How does an antibody grip a surface where greasy side chains lie among charges, hydroxyls and exposed backbone? It has to cover the nonpolar parts while giving partners to the polar groups it takes out of water. That is the problem at this site on a MoaD family protein from Archaeoglobaceae.

Target sequence: MIKVKFPSVFTQITKERKVEVENVKTVKELLDKLFERYPQLKERLIKDGEVTPFINIFVNGEDIRHLKGLDTELKDGDEVTFIPAISGG

Starting antibody Fv: VH: EVQLLESGPGLVKPSQTLSLTCTVSGGSLNWSNDIWSWIRQHPGKGLEWIGYIYRSSSTSYNPSLKSRVAMSVDTSKNQFSLTLSSVTAADTAVYYCARLDREDWLIDIWGQGTLVTVSS VL: DIQMTQSPSSLSASVGDRVTIACRASQSDIFGLNWYQQKPGKAPKLLIYAISNLQSGVPSRFSGSGSGTDFTLTISSVRPEDFATYFCQQFTSSYMTFGQGTKVDIK

The two are predicted to dock like this:
């Protein structure tokens, strides 16, 4: 069971700030399941075949760019958070 | 509860530098997840975003003001500041400091505002 | 730079009227859209965030909608406390811009 927290800009699509997702082992698998559940979310998260630079993805408070990116492993009880990026830095 | 209060001179002469300070009370600037912003409102007109500062050093400025604007943080005084150089009468406005919520990119706390008049 | 244009600039309404305020972005690549209410002599107050979400404590007669470049704030039945100026605000990861405001006056 993976806990997912969305930024408010996604709630027009998801209708929820928080959801739970089962049976995913990586961030990529989580995204695939989220895109099946919320097809319009893919258009907000994927730009030119890659995750948009306008959203950062965190696992238990750690930016996945400092982990294994989309291959970052997930375990039961992990929390994945989508947070708008801040340019500059 | 967090409160913001603007301070600085109410009158500035043309060509001088406008300097304003926002004092944060009921919270700390040391928390790195908050974004601190300045917004201004010209008399009888709309709001204009000036810029923000994040983690005491990362800045983003309105492109129309970027050449004249600087922002900084003084964590020891729990303050953040704005300077706007080479002012003209067009810079007369009410200046607000504000806290921007990083997660949702909305302004959840506004200062009371301070009127700055640019006049000789 | 993304410009936000509100219409109308002002309007008059009677208590109980439906009020609709439009906000148009000059480009469709905005990340989010918020609405603020401002009463004379006071700082703006957040009403609606991310197009259609009501801020806590905001009455349900307020609603937001839209997509792409076209966004709307609606007051379903105007009350005396709703006579104010309303601003839309877009953001990207690096900057934000506001509409010029719509003043709602009592008729």
């Amino acid at each position: 069971m993976i806990k997912v927290k969305f930024p408010s800009v996604f709630t027009q699509i998801t209708k929820e700030r928080k959801v739970e997702v089962e049976n995913v082992k990586t961030v990529k698998e989580l995204l695939d399941k989220l895109f099946e559940r919320y097809p319009q979310l893919k258009e907000r998260l994927i730009k030119d075949g890659e995750v948009t630079p306008f959203i950062n993805i965190f696992v238990n408070g750690e930016d996945i760019r400092h982990l294994k990116g989309l291959d970052t492993e997930l375990k039961d009880g992990d929390e994945v958070t989508f947070i708008p990026a801040i340019s500059g830095g | 509860e967090v409160q913001l209060l603007e301070s600085g001179p109410g009158l500035v002469k043309p060509s001088q530098t406008l300097s304003l300070t926002c004092t944060v009370s009921g919270g700390s600037l040391n928390w790195s997840n908050d974004i601190w912003s300045w917004i201004r409102q010209h008399p009888g007109k709309g709001l204009e975003w000036i810029g923000y500062i994040y983690r005491s050093s990362s800045t983003s400025y309105n492109p129309s003001l970027k050449s004249r604007v600087a922002m900084s943080v003084d964590t020891s005084k729990n303050q953040f500041s704005l300077t706007l150089s080479s002012v003209t009468a067009a810079d007369t406005a009410v200046y607000y400091c504000a806290r921007l919520d990083r997660e949702d990119w909305l302004i959840d706390i506004w200062g009371q505002g301070t009127l700055v008049t640019v006049s000789s | 730079d993304i410009q936000m244009t509100q219409s109308p600039s002002s309007l008059s309404a009677s208590v109980g009227d439906r009020v609709t305020i439009a906000c148009r972005a000059s480009q469709s690549d905005i990340f989010g859209l918020n609405w603020y209410q401002q009463k004379p002599g006071k700082a703006p107050k957040l009403l609606i965030y991310a197009i259609s979400n009501l801020q806590s404590g905001v009455p349900s007669r307020f609603s937001g909608s839209g997509s792409g470049t076209d966004f709307t704030l609606t007051i379903s039945s105007v009350r005396p406390e709703d006579f104010a100026t309303y601003f839309c605000q877009q953001f990207t990861s690096s900057y934000m811009t506001f509409g010029q405001g719509t003043k709602v006056d009592i008729k």

Residues are numbered sequentially along each chain, not by an antibody scheme. All structures here are computed, and every effect comes from comparing modelled interfaces rather than from measurement. Each candidate is judged against the working design, the best so far.

## Candidate 1: light-chain Tyr49

This framework tyrosine rests against target Ser8. What does the smaller amide of p.Tyr49Asn do?

Prediction: Binding is about unchanged, so Tyr49 stays. Asparagine hydrogen-bonds to Ser8, apparently an even trade for the ring's contact.

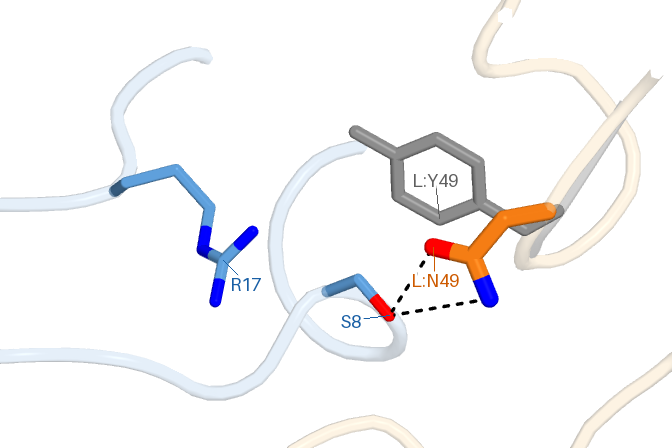
Light-chain p.Tyr49Asn near target Ser8 and Arg17, with the old side chain gray, the new one orange and target residues blue. In every panel, a dashed line is a polar contact in that particular model; the description keeps to bonds found in a majority of the models.

## Candidate 2: light-chain Ile30

Ile30, in CDR-L1, has no consistent contact with the target. What happens with p.Ile30Phe?

Prediction: Affinity holds roughly level, and Ile30 remains. The ring finds no lasting partner either, while light-chain Ser93 loses contact with target Phe54.

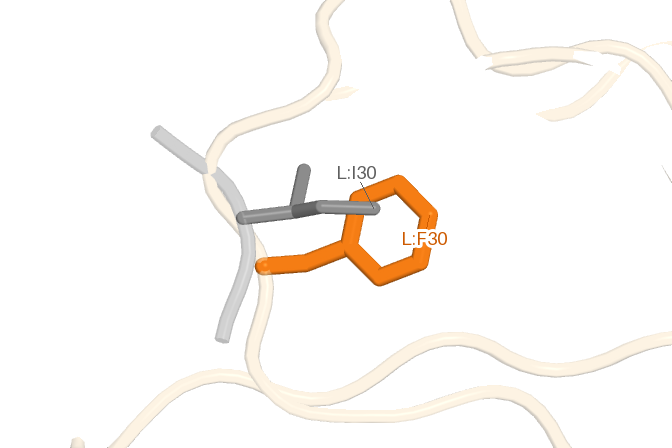
Light-chain p.Ile30Phe, with no target residue close enough to draw.

## Candidate 3: heavy-chain Tyr52

In CDR-H2, Tyr52 lies against target Ile86. How does p.Tyr52Gln fare?

Prediction: It underperforms badly in silico and is dropped. The complex cannot be placed reliably, but a flexible amide plausibly covers isoleucine less well than a broad ring does.

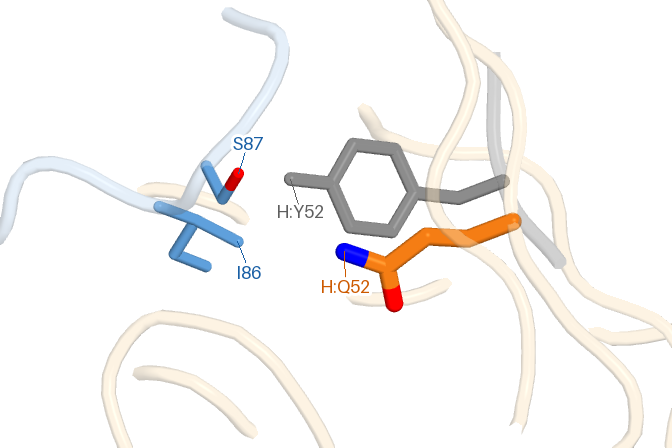
Heavy-chain p.Tyr52Gln beside target Ile86 and Ser87.

## Candidate 4: heavy-chain Ile35

Ile35, in CDR-H1, also touches target Ile86. What follows from enlarging it through p.Ile35Trp?

Prediction: The calculation disfavors it, and Ile35 stays. No trustworthy binding arrangement emerges, so crowding by the indole is only a guess.

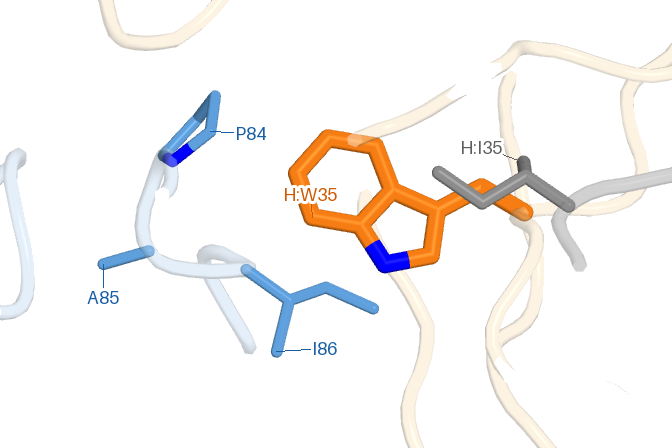
Heavy-chain p.Ile35Trp near target Pro84, Ala85 and Ile86.

## Candidate 5: heavy-chain Trp105

Trp105, in CDR-H3, sits against target Pro84 and Ile86. What comes of shrinking it with p.Trp105Leu?

Prediction: Affinity rises, and Leu105 enters the working design. Leucine keeps both partners, while heavy-chain Tyr54 reaches target Gly88 and heavy-chain Arg102 hydrogen-bonds to the backbone of target Gly89. Less bulk may let the target's tail settle closer.

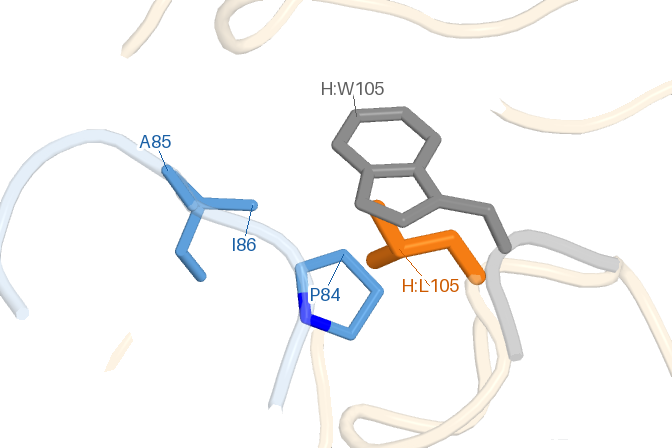
Heavy-chain p.Trp105Leu beside target Pro84, Ala85 and Ile86.

## Candidate 6: light-chain Tyr49

Tyr49 still leans on target Ser8. How does the nonpolar p.Tyr49Val compare?

Prediction: Binding is reduced, and tyrosine is retained. Valine only grazes Ser8, and heavy-chain Tyr54 loses target Gly88. Valine seems to offer neither tyrosine's reach nor asparagine's hydrogen bond.

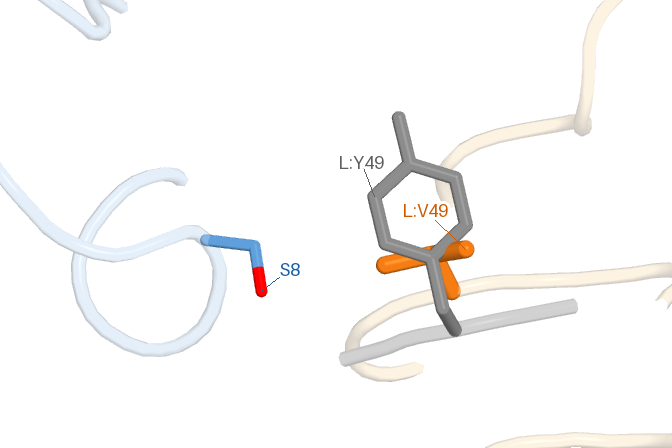
Light-chain p.Tyr49Val near target Ser8.

## Candidate 7: light-chain Ile30

Ile30 remains without a regular partner. What does p.Ile30Phe do with heavy-chain Leu105 present?

Prediction: The calculation is essentially indifferent, so the change is left out. Phenylalanine again makes no sustained contact.

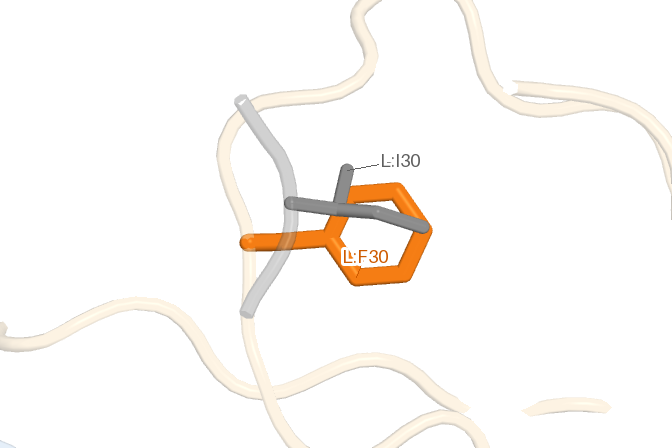
Light-chain p.Ile30Phe, with no target residue within drawing distance.

## Candidate 8: heavy-chain Arg102

This CDR-H3 arginine lies along target Ile83 and Ile86 and hydrogen-bonds to the backbone of Pro84 and Gly89. What is the effect of p.Arg102Trp?

Prediction: Affinity falls sharply, and Arg102 stays. The antibody binds in a different orientation, with tryptophan against target Lys5, Phe6 and Pro7. A rigid ring probably cannot replace arginine's combination of a flexible hydrocarbon stem and a hydrogen-bonding tip.

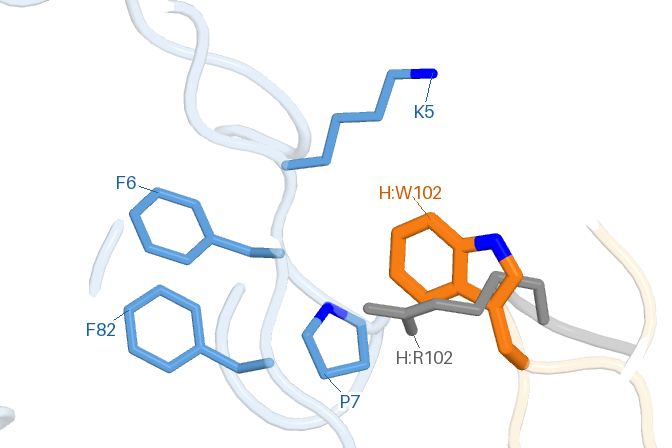
Heavy-chain p.Arg102Trp, with the old binder superimposed, near target Lys5, Phe6, Pro7 and Phe82.

## Candidate 9: heavy-chain Ser58

Ser58, in CDR-H2, brushes target Ser87 and Gly88. What if p.Ser58Gly removes its side chain?

Prediction: Binding hardly moves, and serine is kept. Glycine still skims Gly88. Light-chain Ser93 gains a backbone hydrogen bond with target Ser87 as heavy-chain Arg102 loses its bond to Gly89, perhaps cancelling out.

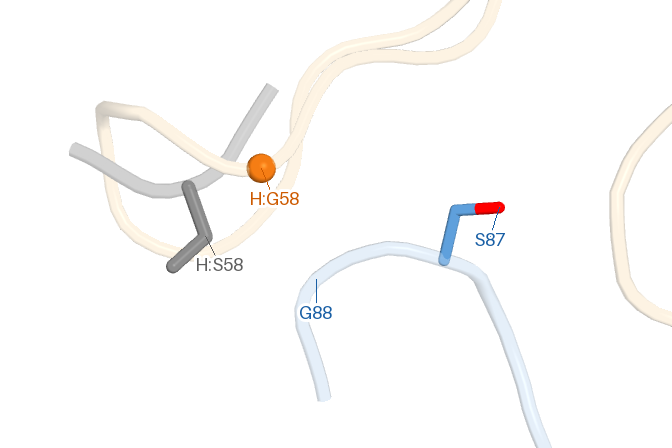
Heavy-chain p.Ser58Gly beside target Ser87 and Gly88.

## Candidate 10: heavy-chain Asp104

Asp104, in CDR-H3, nestles against target Ser8, hydrogen-bonds to its hydroxyl and backbone, and forms a salt bridge with target Arg17. How does the similarly shaped p.Asp104Leu perform?

Prediction: It is strongly disfavored and goes no further. The modelled placement is uncertain, but leucine can supply neither hydrogen bonds nor charge through its side chain, a likely cause.

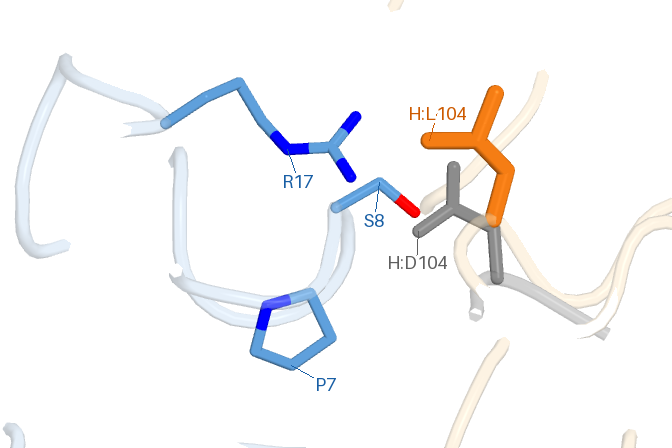
Heavy-chain p.Asp104Leu, superimposed on the earlier design, near target Pro7, Ser8 and Arg17.

## Candidate 11: light-chain Asn53

Asn53, in CDR-L2, hydrogen-bonds to target Thr11. What does p.Asn53Leu bring?

Prediction: This candidate underperforms in silico, so Asn53 stays. Leucine touches Thr11 without bonding to it. In the heavy chain, Tyr54, Arg102 and Leu105 lose target Gly88, Gly89 and Ile86 respectively, suggesting that the polar contact helps seat the whole antibody.

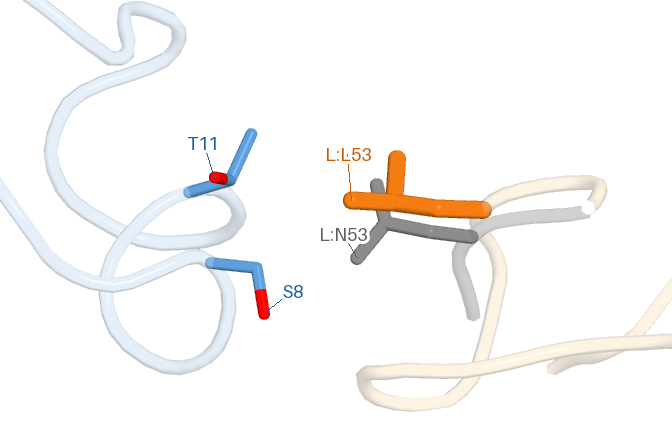
Light-chain p.Asn53Leu near target Ser8 and Thr11.

## Candidate 12: light-chain Ala50

Ala50, also in CDR-L2, meets target Ser8 and Val9. What does the longer side chain of p.Ala50Leu do?

Prediction: Binding is greatly reduced, and alanine remains. There is no dependable structure to inspect, though the space against this helix may fit little more than a methyl group.

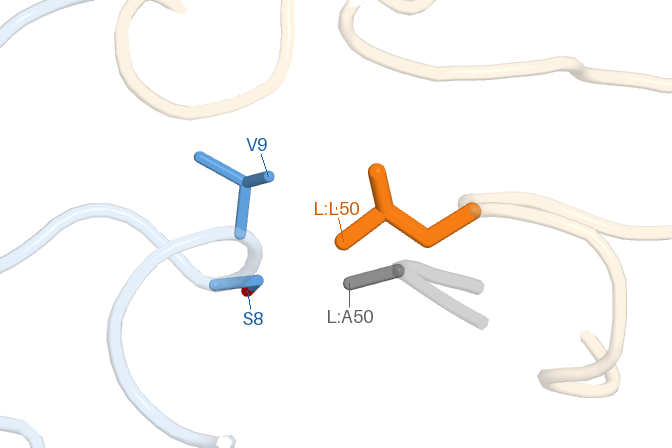
Light-chain p.Ala50Leu beside target Ser8 and Val9.

## Candidate 13: heavy-chain Asp104

Asp104 engages target Ser8 and Arg17. What happens when p.Asp104Glu keeps the charge and adds a methylene?

Prediction: Affinity drops steeply, and Asp104 stays. Glutamate preserves the hydrogen bonds and salt bridge but not the snug fit against Ser8. Heavy-chain Tyr54 and Arg102 lose target Gly88 and Gly89, although light-chain Ser93 gains a backbone bond with Ser87. The extra length may displace the loop.

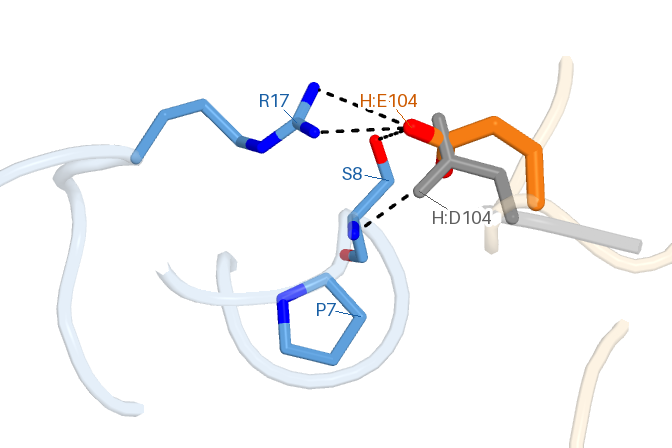
Heavy-chain p.Asp104Glu near target Pro7, Ser8 and Arg17.

## Candidate 14: heavy-chain Glu103

Glu103, in CDR-H3, forms a salt bridge with target Lys5. What results from the uncharged p.Glu103Met?

Prediction: It outperforms the working design in silico, and Met103 is carried forward. Methionine spreads across target Lys5, Phe6, Pro7 and Thr81. Covering this patch is probably worth more than an ion pair, which must compete with water.

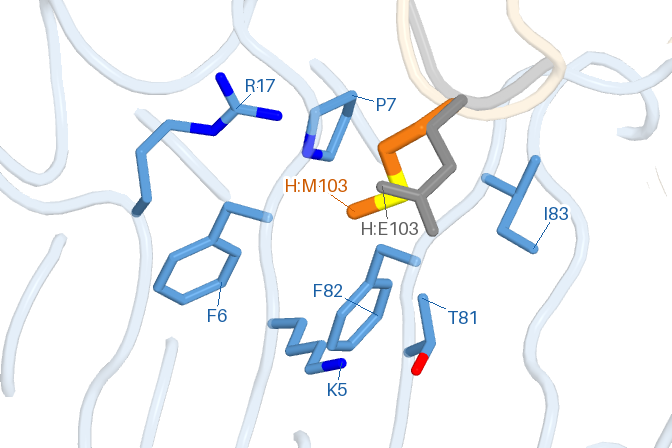
Heavy-chain p.Glu103Met among target Lys5, Phe6, Pro7, Thr81 and Ile83.

## Candidate 15: heavy-chain Asp104

Next to Met103, Asp104 touches target Ser8, bonds to its backbone and pairs with Arg17. How does p.Asp104Glu fare here?

Prediction: Binding is reduced, so aspartate is retained. Glutamate bonds to both the backbone and hydroxyl of Ser8 and keeps Arg17, and heavy-chain Ser58 gains target Gly88. Yet the close fit against Ser8 disappears again, suggesting that length matters alongside charge.

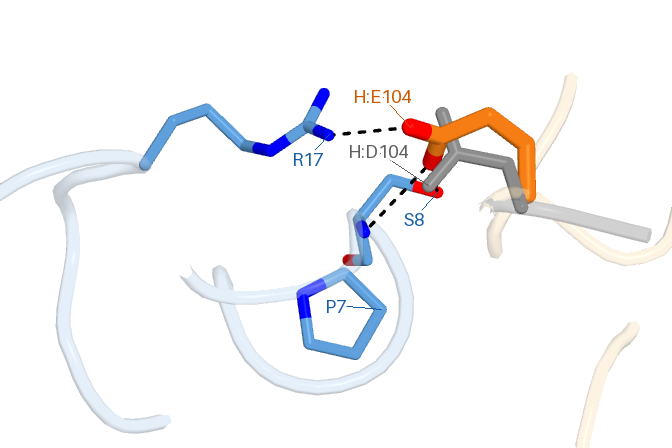
Heavy-chain p.Asp104Glu beside target Pro7, Ser8 and Arg17.

## Candidate 16: light-chain Phe91

Phe91, in CDR-L3, touched target Val9 at the start but now has no consistent partner. What does p.Phe91Leu do?

Prediction: The calculation disfavors it, and Phe91 stays. Leucine has no lasting contact either, so the contacts leave this loss unexplained.

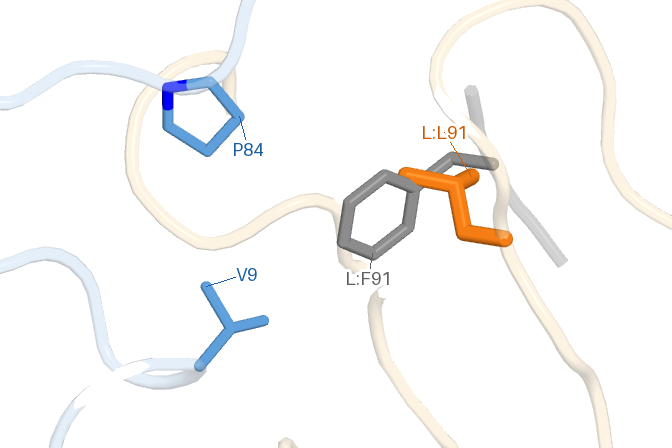
Light-chain p.Phe91Leu near target Val9 and Pro84.

## Candidate 17: light-chain Ile30

Ile30 still has no stable hold on the target. What does p.Ile30Phe do alongside heavy-chain Leu105 and Met103?

Prediction: Binding is improved, and Phe30 joins the working design. The ring settles among target Phe10, Arg44, Thr52, Phe54 and Ile55, and its backbone hydrogen-bonds to Arg44. Heavy-chain Met103 gains target Ile83, and light-chain Ser94 bonds to Ser87, while light-chain Ala50 and Ser93 lose Val9 and Phe54 respectively. Only Met103 separates this background from that of candidate 7, so it may shift the fit enough for the ring to reach this largely nonpolar patch.

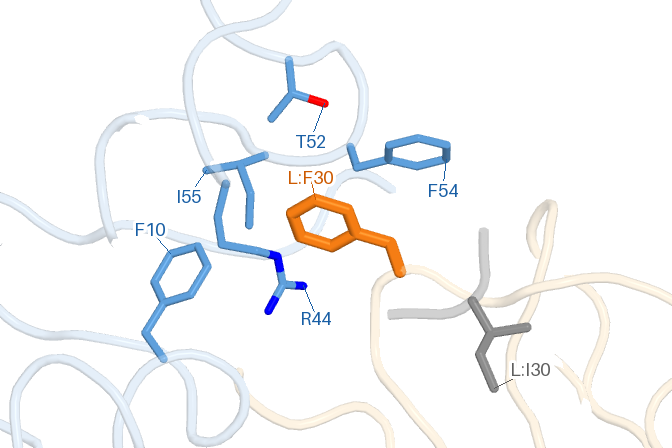
Light-chain p.Ile30Phe among target Phe10, Arg44, Thr52, Phe54 and Ile55.

## What this target wants

The best design combines heavy-chain p.Trp105Leu and p.Glu103Met with light-chain p.Ile30Phe. It far outperforms the starting antibody in silico, with moderate confidence in the modelled interface.

Final sequences: VH: EVQLLESGPGLVKPSQTLSLTCTVSGGSLNWSNDIWSWIRQHPGKGLEWIGYIYRSSSTSYNPSLKSRVAMSVDTSKNQFSLTLSSVTAADTAVYYCARLDRMDLLIDIWGQGTLVTVSS VL: DIQMTQSPSSLSASVGDRVTIACRASQSDFFGLNWYQQKPGKAPKLLIYAISNLQSGVPSRFSGSGSGTDFTLTISSVRPEDFATYFCQQFTSSYMTFGQGTKVDIK

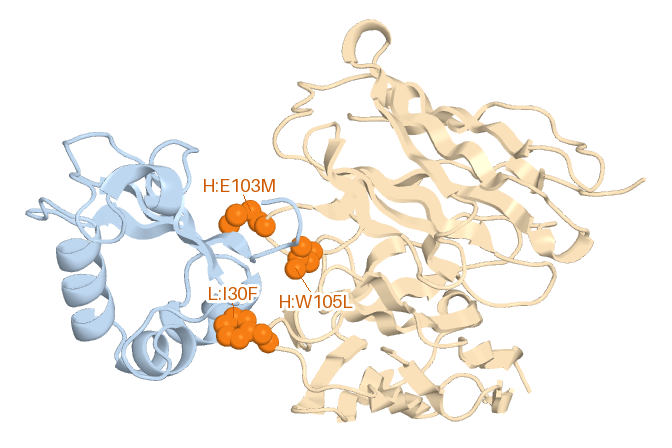
The final complex, with the target pale blue, the binder pale orange and side chains that differ from the start as orange spheres.

Around the target's tail, from Ile83 onward, the predictions favor nonpolar cover with hydrogen bonds to the backbone. In the heavy chain, Ile35, Tyr54 and Arg102 surround Ile86, Arg102 also bonds to Pro84, and a modest Leu105 rests on that proline. Tyr52 is best kept aromatic, and ends up bonding to Ser87.

At target Ser8 and Arg17, they favor a short acid, heavy-chain Asp104. Nearby, light-chain position 50 is best small, 53 polar, and 49 able to reach Ser8. Flexible heavy-chain Met103 suits the patch around target Phe6 and Pro7. With it present, aromatic light-chain Phe30 suits the surface around target Phe10 and Phe54, and light-chain Phe91, finally against Ile86, is preferred to leucine.

The calculations advise against tryptophan at heavy-chain 35 or 102, a longer or greasy side chain at heavy-chain 104, and leucine at light-chain 50 or 53. They also caution against dismissing a neutral change for good, since its predicted value can depend on the rest of the interface.